The nanobody covered a face of a Methanobrevibacter DUF2283 domain-containing protein built mostly from β-strands and their adjoining loops, where hydrophobic side chains lay among serines and acidic residues. All structures and binding effects here were computed, and none was measured.

Target sequence: MISKTFKAETDYDYDLDIYSITSCEDFDFKRSLEIEEGIILDFDINDIPISIEILDISERLNLNKKQVQSSNAHMKVKSSKDILEVCITFYVKIQEREISETIDSKIVNSYNIPEMEYITV

Starting nanobody: QVQLVESGGGSVQAGGSLRLSCVASGDTFSIFQMGWFRQAPGKEREGVAALYVSLRRAYYADSVKGRFTVSLDNAKNTVYLQMNSLKPEDTALYYCAAMVSYPLLTLRVSDFDYWGQGTQVTVSA

Backbone model:
């Protein structure tokens, strides 16, 4: 398995309730896919995943916005011949504890995305 | 190299509805997102709603969720803002804006590249 790890920034737009994870590397944007309702994955000109935006994140995680704002997240994108898998793991601080929540999505890989595993740090 | 022209503003009583239109012309193929912003007297311009054009994905500021709807007519290069259940607090000059650089889901004024001249919406109590 070929795996690429890249640095990313997380951002939470409190007013919009949109959570994003964006690569810190230089990239030339190509296109976006809505991989599931309200979850948008962005690709560069080499069809490498570069960012994800998740709408209505507080509702999805059943958290209030302050809890989302204090969270951190990592994304893993696994591309195979037929399937593109996306897993986003949120680390959420509730009082003095930290819990984890995940969002998993699979779509058909009809986009010629290279067979690789992409992991944000 | 993108021009935006808003129309559809006017006066309405609280609880009423209006539909704003924004016609885009010029290099419209480069537009990733169309947005609606507003500026009330004495306040800063704020984001209201936007549409990610290629995905037809709309997103909204909390203050208008459930009342306002953004839609797109591809044939006319026109984005609409349907405003229902209007409140006096919605009174403002409404602007259409376009983003052509990078598809960031945002309602920050600084992230939008092209702007219309605005259309006035007045909601009386």
């Amino acid at each position: 398995m070929i795996s690429k790890t890249f640095k990313a920034e997380t951002d939470y737009d409190y007013d919009l309730d949109i959570y994003s994870i964006t690569s810190c590397e230089d990239f030339d944007f190509k296109r976006s896919l809505e991989i599931e309702e309200g979850i948008i994955l962005d690709f560069d000109i080499n069809d490498i995943p570069i960012s994800i935006e998740i709408l209505d994140i507080s509702e999805r995680l059943n958290l209030n916005k302050k809890q989302v704002q204090s969270s951190n997240a990592h994304m893993k994108v696994k591309s195979s011949k037929d399937i593109l898998e996306v897993c986003i793991t949120f680390y959420v601080k509730i009082q003095e504890r930290e819990i984890s929540e995940t969002i998993d999505s699979k779509i058909v890989n009809s986009y010629n995305i290279p067979e690789m595993e992409y992991i944000t740090v | 190299q993108v021009q935006l022209v808003e129309s559809g503003g006017g006066s309405v009583q609280a609880g009423g509805s209006l539909r704003l239109s924004c016609v885009a012309s010029g290099d419209t193929f480069s537009i990733f997102q169309m947005g609606w912003f507003r500026q009330a007297p004495g306040k800063e311009r704020e984001g209201v709603a936007a549409l990610y054009v290629s995905l037809r994905r709309a997103y909204y500021a909390d203050s208008v969720k459930g009342r306002f709807t953004v839609s797109l007519d591809n044939a006319k290069n026109t984005v609409y803002l349907q405003m229902n259940s209007l409140k006096p607090e919605d009174t403002a000059l409404y602007y259409c804006a376009a983003m052509v650089s990078y598809p960031l889901l945002t309602l920050r004024v600084s992230d939008f590249d092209y702007w219309g001249q605005g259309t006035q919406v007045t909601v009386s109590a």

Numbering runs sequentially along each chain, without an antibody scheme. A script chose the swaps, and each trial was built on and compared with the best design so far, the incumbent.

## Trial 1: S54→P

S54, in CDR2, had no lasting contact with the target. The S54→P mutant showed enhanced predicted binding and became the incumbent.

The proline rested against target F29. Nearby, binder Y52 gained a hydrogen bond to target D42, and binder R57 left target L55 and added a salt bridge to target E37. Proline probably offered the aromatic ring a nonpolar partner while stiffening the loop.

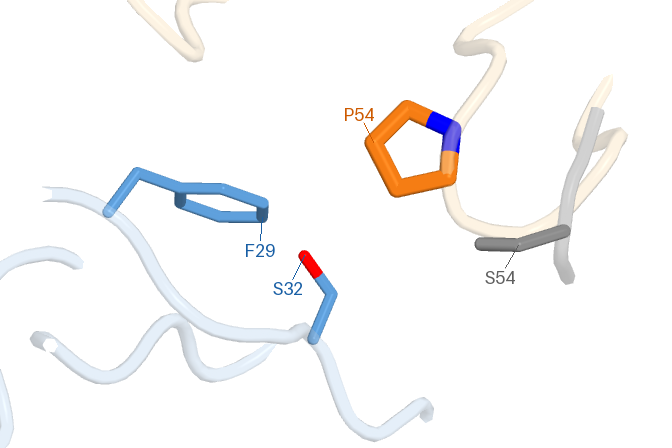
S54→P beside target F29 and S32, with the old side chain gray, the new one orange and target residues blue. Here and below, any dashes link polar atoms that lie close in one sampled model; the text follows the consensus of the predictions, so the two can differ.

## Trial 2: M34→I, V53→I, P103→G

Binder M34 (CDR1) and V53 (CDR2) made no steady contact, while P103 (CDR3) lay against target F27 and D42. The binder with all three swaps was a far weaker predicted hit than the incumbent.

It could not be placed reliably on the target, so no contacts explained the drop, and no single swap could be blamed.

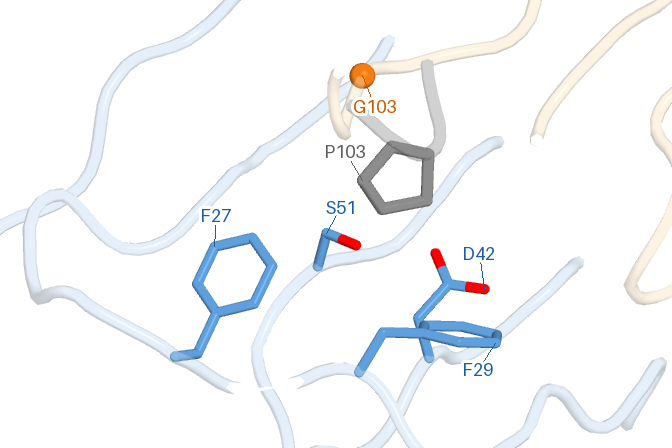
P103→G, overlaid on the incumbent's pose, near target F27, F29, D42 and S51.

## Trial 3: P103→Y, L104→I, T106→F

In CDR3, P103 touched target F27 and D42, L104 touched target D11, and T106 hydrogen-bonded to target D13. For this variant, predicted affinity fell.

Y103 only grazed target T22, I104 lost contact, and F106 spread across target D11, D13, I18 and S20. Binder Y52, P54 and L105 each lost a contact too. Trading a hydrogen bond for a ring beside two carboxylates may have hurt, though the effects could not be separated.

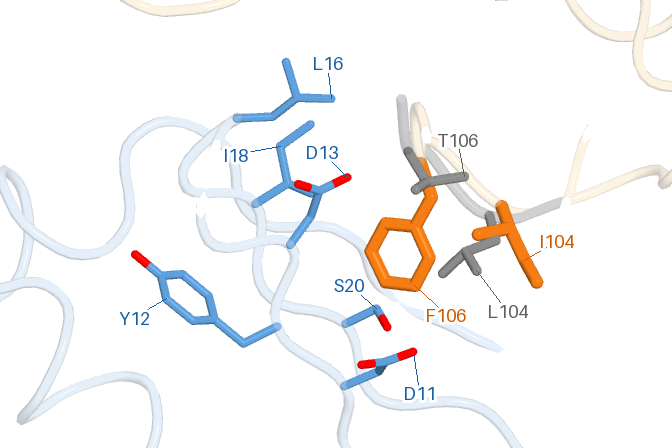
T106→F and L104→I near target D11, D13, I18 and S20.

## Trial 4: R57→N

R57, in CDR2, lay along target E34 and formed salt bridges with both E34 and E37. When introduced into this binder, R57→N severely impaired modelled binding.

Asparagine hydrogen-bonded to target E34, but the salt bridges disappeared, as did the packing of binder Y52 against target S32. A short, neutral amide was probably a poor substitute for arginine's reach and charge.

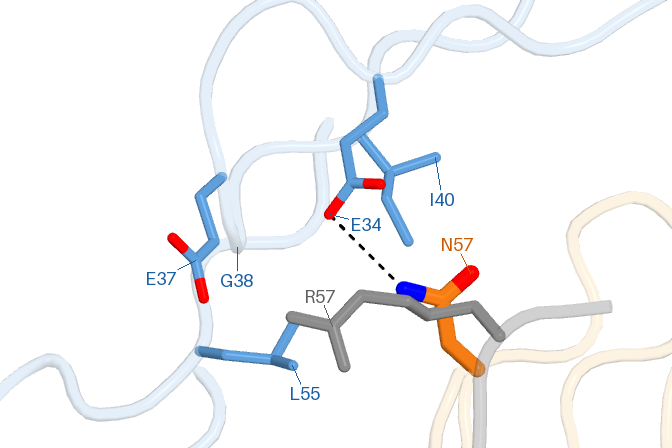
R57→N near target E34, E37, I40 and L55.

## Trial 5: F29→S, M34→I, S101→K

Binder F29 and M34 in CDR1 and S101 in CDR3 all lacked a steady partner on the target. With these swaps, predicted binding went up, and all three were carried forward.

K101 merely brushed target F27 and the others stayed out of contact, leaving the gain unexplained by contacts. Extra positive charge might have suited this acidic target, but no swap was tested alone.

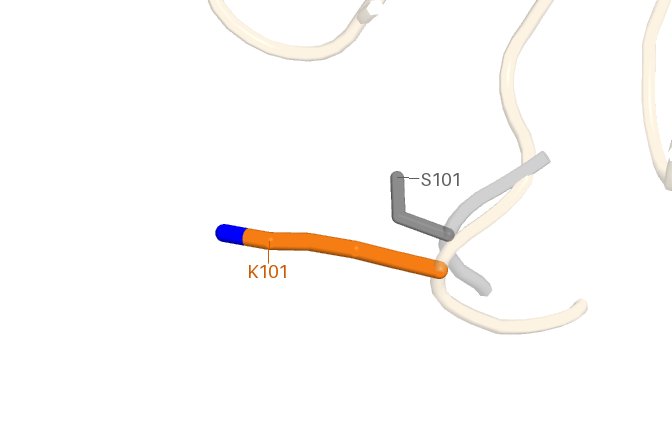
S101→K, with no target residue close enough to draw.

## Trial 6: R56→L

R56, in CDR2, had no persistent target contact. In the R56→L mutant, computed binding was essentially preserved, and the incumbent stayed.

Leucine found no partner either, suggesting that this charge mattered little.

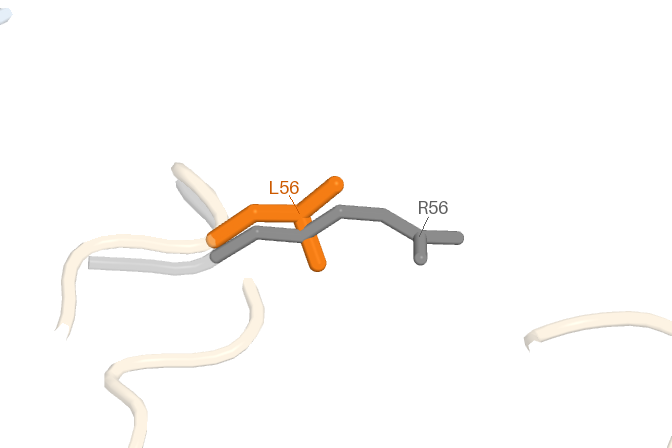
R56→L, with no target residue within drawing range.

## Trial 7: R57→T

Binder R57 still bridged target E34 and E37. The binder with R57→T was a weaker predicted hit than the incumbent.

Threonine made no steady contact. It was presumably too short to replace the lost salt bridges with anything useful.

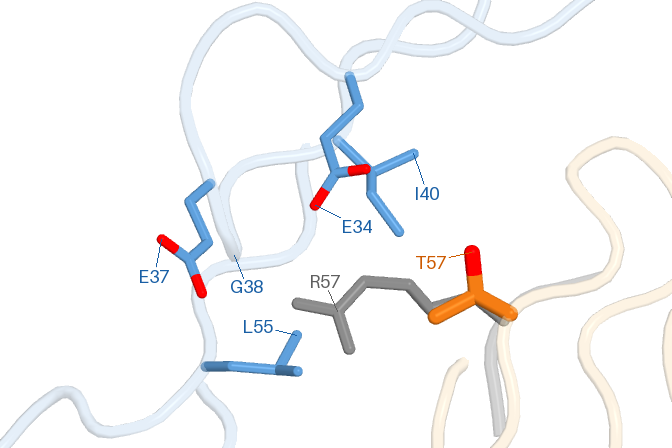
R57→T near target E34, E37, I40 and L55.

## Trial 8: P54→I

Binder P54 sat against target F29. For the P54→I variant, expected affinity fell sharply.

Isoleucine still reached target F29, while binder R57 shifted its packing from target E34 to target L55. Nonpolar contact alone seemed insufficient, which pointed to proline's effect on the backbone.

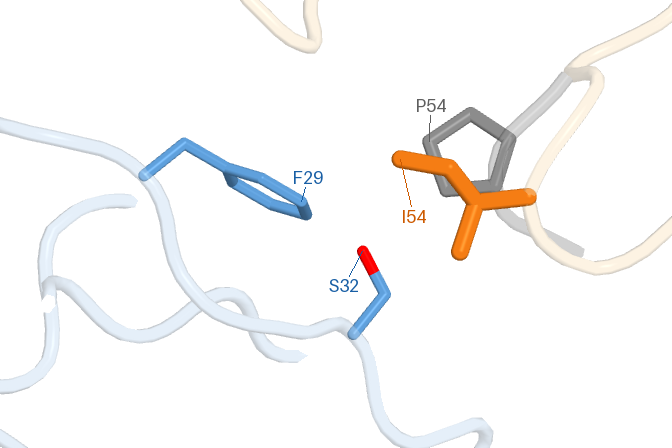
P54→I beside target F29 and S32.

## Trial 9: L55→I, R57→I, L105→G

In CDR2, L55 touched target S32 and I40, and R57 paired with target E34 and E37. In CDR3, L105 lay on target I18 and E53. Introduced together, the swaps greatly impaired predicted binding.

I55 kept the same partners, I57 met target E34 and I40 without salt bridges, and G105 scarcely reached the surface. The pose shifted, and new framework salt bridges evidently did not compensate. Stripping the leucine side chain from the strand face was a plausible cost, though not an isolated one.

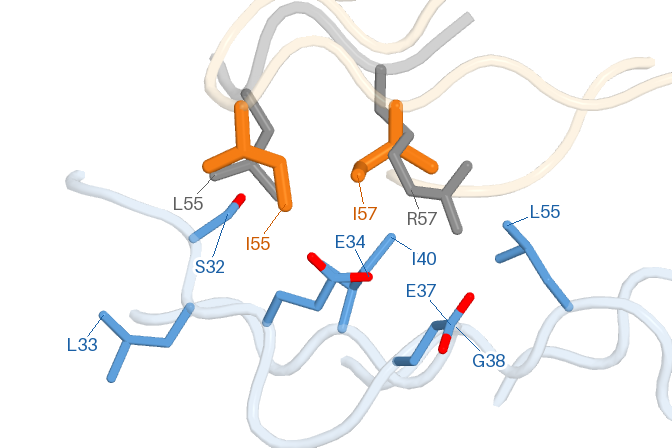
L55→I and R57→I near target S32, E34, E37 and I40.

## Trial 10: P54→L

This swap again replaced the CDR2 proline that touched target F29. With P54→L, computed binding went down steeply.

Leucine kept that contact, but binder Y52 lost its hydrogen bond to target D42, binder R57 repacked, and binder P103 left target F27. With serine, isoleucine and leucine all trailing proline, loop shape was the likeliest explanation.

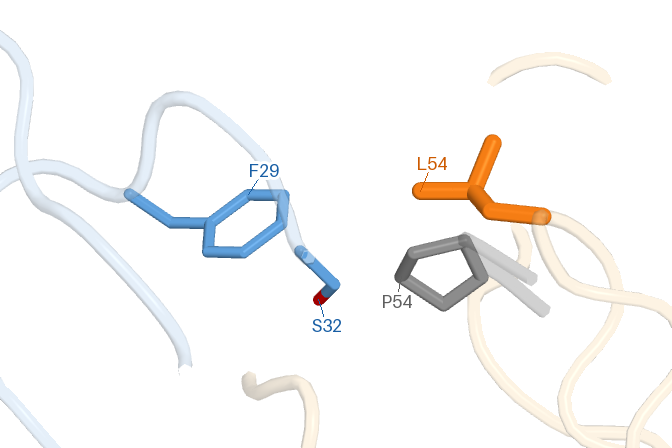
P54→L beside target F29 and S32.

## Trial 11: R57→G, Y59→N, L104→I

Binder R57 engaged target E34 and E37, Y59 (also CDR2) touched target L16, and L104 touched target D11. The triple mutant showed diminished predicted binding.

G57 made no steady contact, N59 stayed on target L16, and I104 met target D11 and S20. Binder R108 gained a hydrogen bond to the backbone of target Y12. Losing arginine was a reasonable suspect given the earlier single swaps, but the others may have contributed.

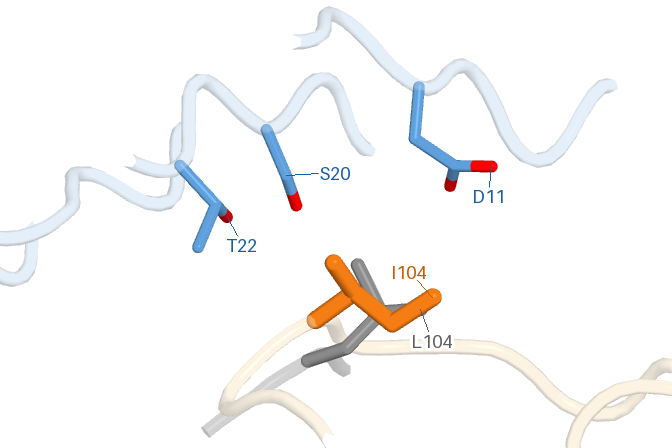
L104→I near target D11, S20 and T22.

## Trial 12: R57→L

Here leucine replaced the CDR2 arginine that bridged target E34 and E37. The binder with R57→L was a comparable predicted hit to the incumbent, which was retained.

Leucine gave up both salt bridges and settled on target I40, which binder Y52 stopped touching. Charge therefore appeared replaceable by hydrophobic packing, something neither asparagine nor threonine had supplied.

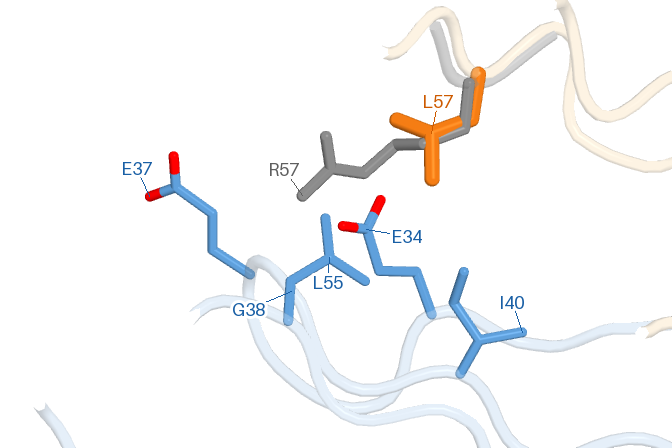
R57→L near target E34, E37, I40 and L55.

## Trial 13: L105→N

L105, in CDR3, rested on target I18 and E53. For the L105→N variant, modelled affinity fell.

Asparagine kept only target I18. Binder R108 lost its salt bridge to target D13, although it gained a hydrogen bond to the target Y12 backbone. A polar amide probably suited this partly hydrophobic patch less well than leucine.

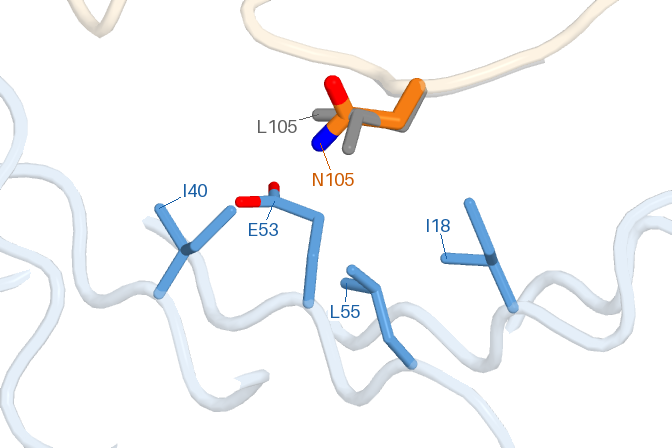
L105→N near target I18, I40, E53 and L55.

## Trial 14: R108→Y

R108, in CDR3, formed salt bridges with target D11 and D13. When introduced, R108→Y drastically impaired predicted binding.

No trustworthy pose emerged, so tyrosine's contacts were unknown. The simplest inference was that a neutral ring could not replace a cation beside two aspartates.

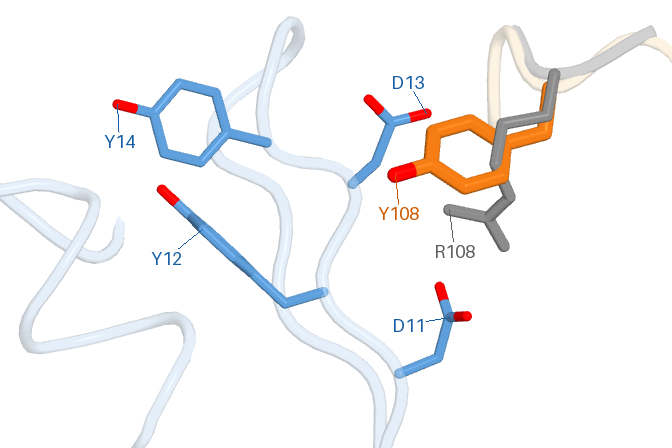
R108→Y, overlaid on the incumbent's pose, near target D11, Y12, D13 and Y14.

## Trial 15: P103→G

P103, in CDR3, lay against target F27 and D42. With P103→G alone, predicted binding went up, and the swap was kept.

Glycine made no steady contact. Binder Y52 lost target I40 and D42, and binder L104 lost target D11. In exchange, binder L55 reached target L33, and framework D62 and K65 formed salt bridges with target K65 and D56, respectively. A more flexible CDR3 may have let the nanobody seat differently.

This design carried two of the swaps from trial 2, casting suspicion on the third, V53→I, although the backgrounds also differed at binder positions 29 and 101.

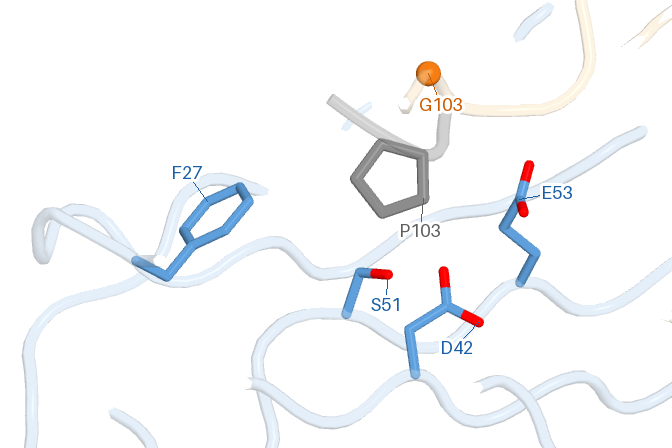
P103→G near target F27, D42, S51 and E53.

## What the target wanted

The best design combined F29→S, M34→I, S54→P, S101→K and P103→G, and its predicted binding was far better than the starting nanobody's.

Final sequence: QVQLVESGGGSVQAGGSLRLSCVASGDTSSIFQIGWFRQAPGKEREGVAALYVPLRRAYYADSVKGRFTVSLDNAKNTVYLQMNSLKPEDTALYYCAAMVKYGLLTLRVSDFDYWGQGTQVTVSA

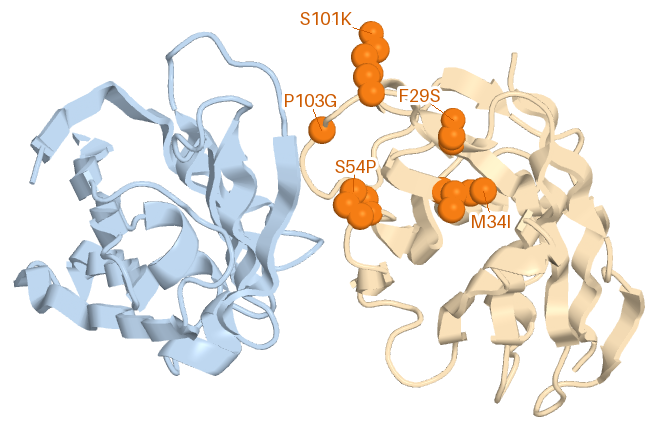
The final complex, with the target pale blue, the binder pale orange and side chains that differ from the start as orange spheres.

In this confidently modelled complex, binder Y102 nestled among target F27, F29, D42 and I50, hydrogen-bonding to D42 and S51. Binder L105 covered target I18, I40, E53 and L55, while binder Y52 and L55 held the strand around target S32. Binder F32 met target F29, and binder Y59 and L107 shared target L16.

The predictions favored keeping that aromatic and aliphatic core, though among those positions only 105 was tested alone, with leucine beating asparagine. At binder 57 they favored arginine for the target's glutamates, or leucine for its I40. They preferred arginine to tyrosine at 108, proline at 54 and glycine at 103. None of those three held a steady contact in the final model, and the last two probably acted through loop shape. The swaps to avoid were short polar residues at 57, a polar residue at 105, bulky aliphatics at 54 and a neutral aromatic at 108.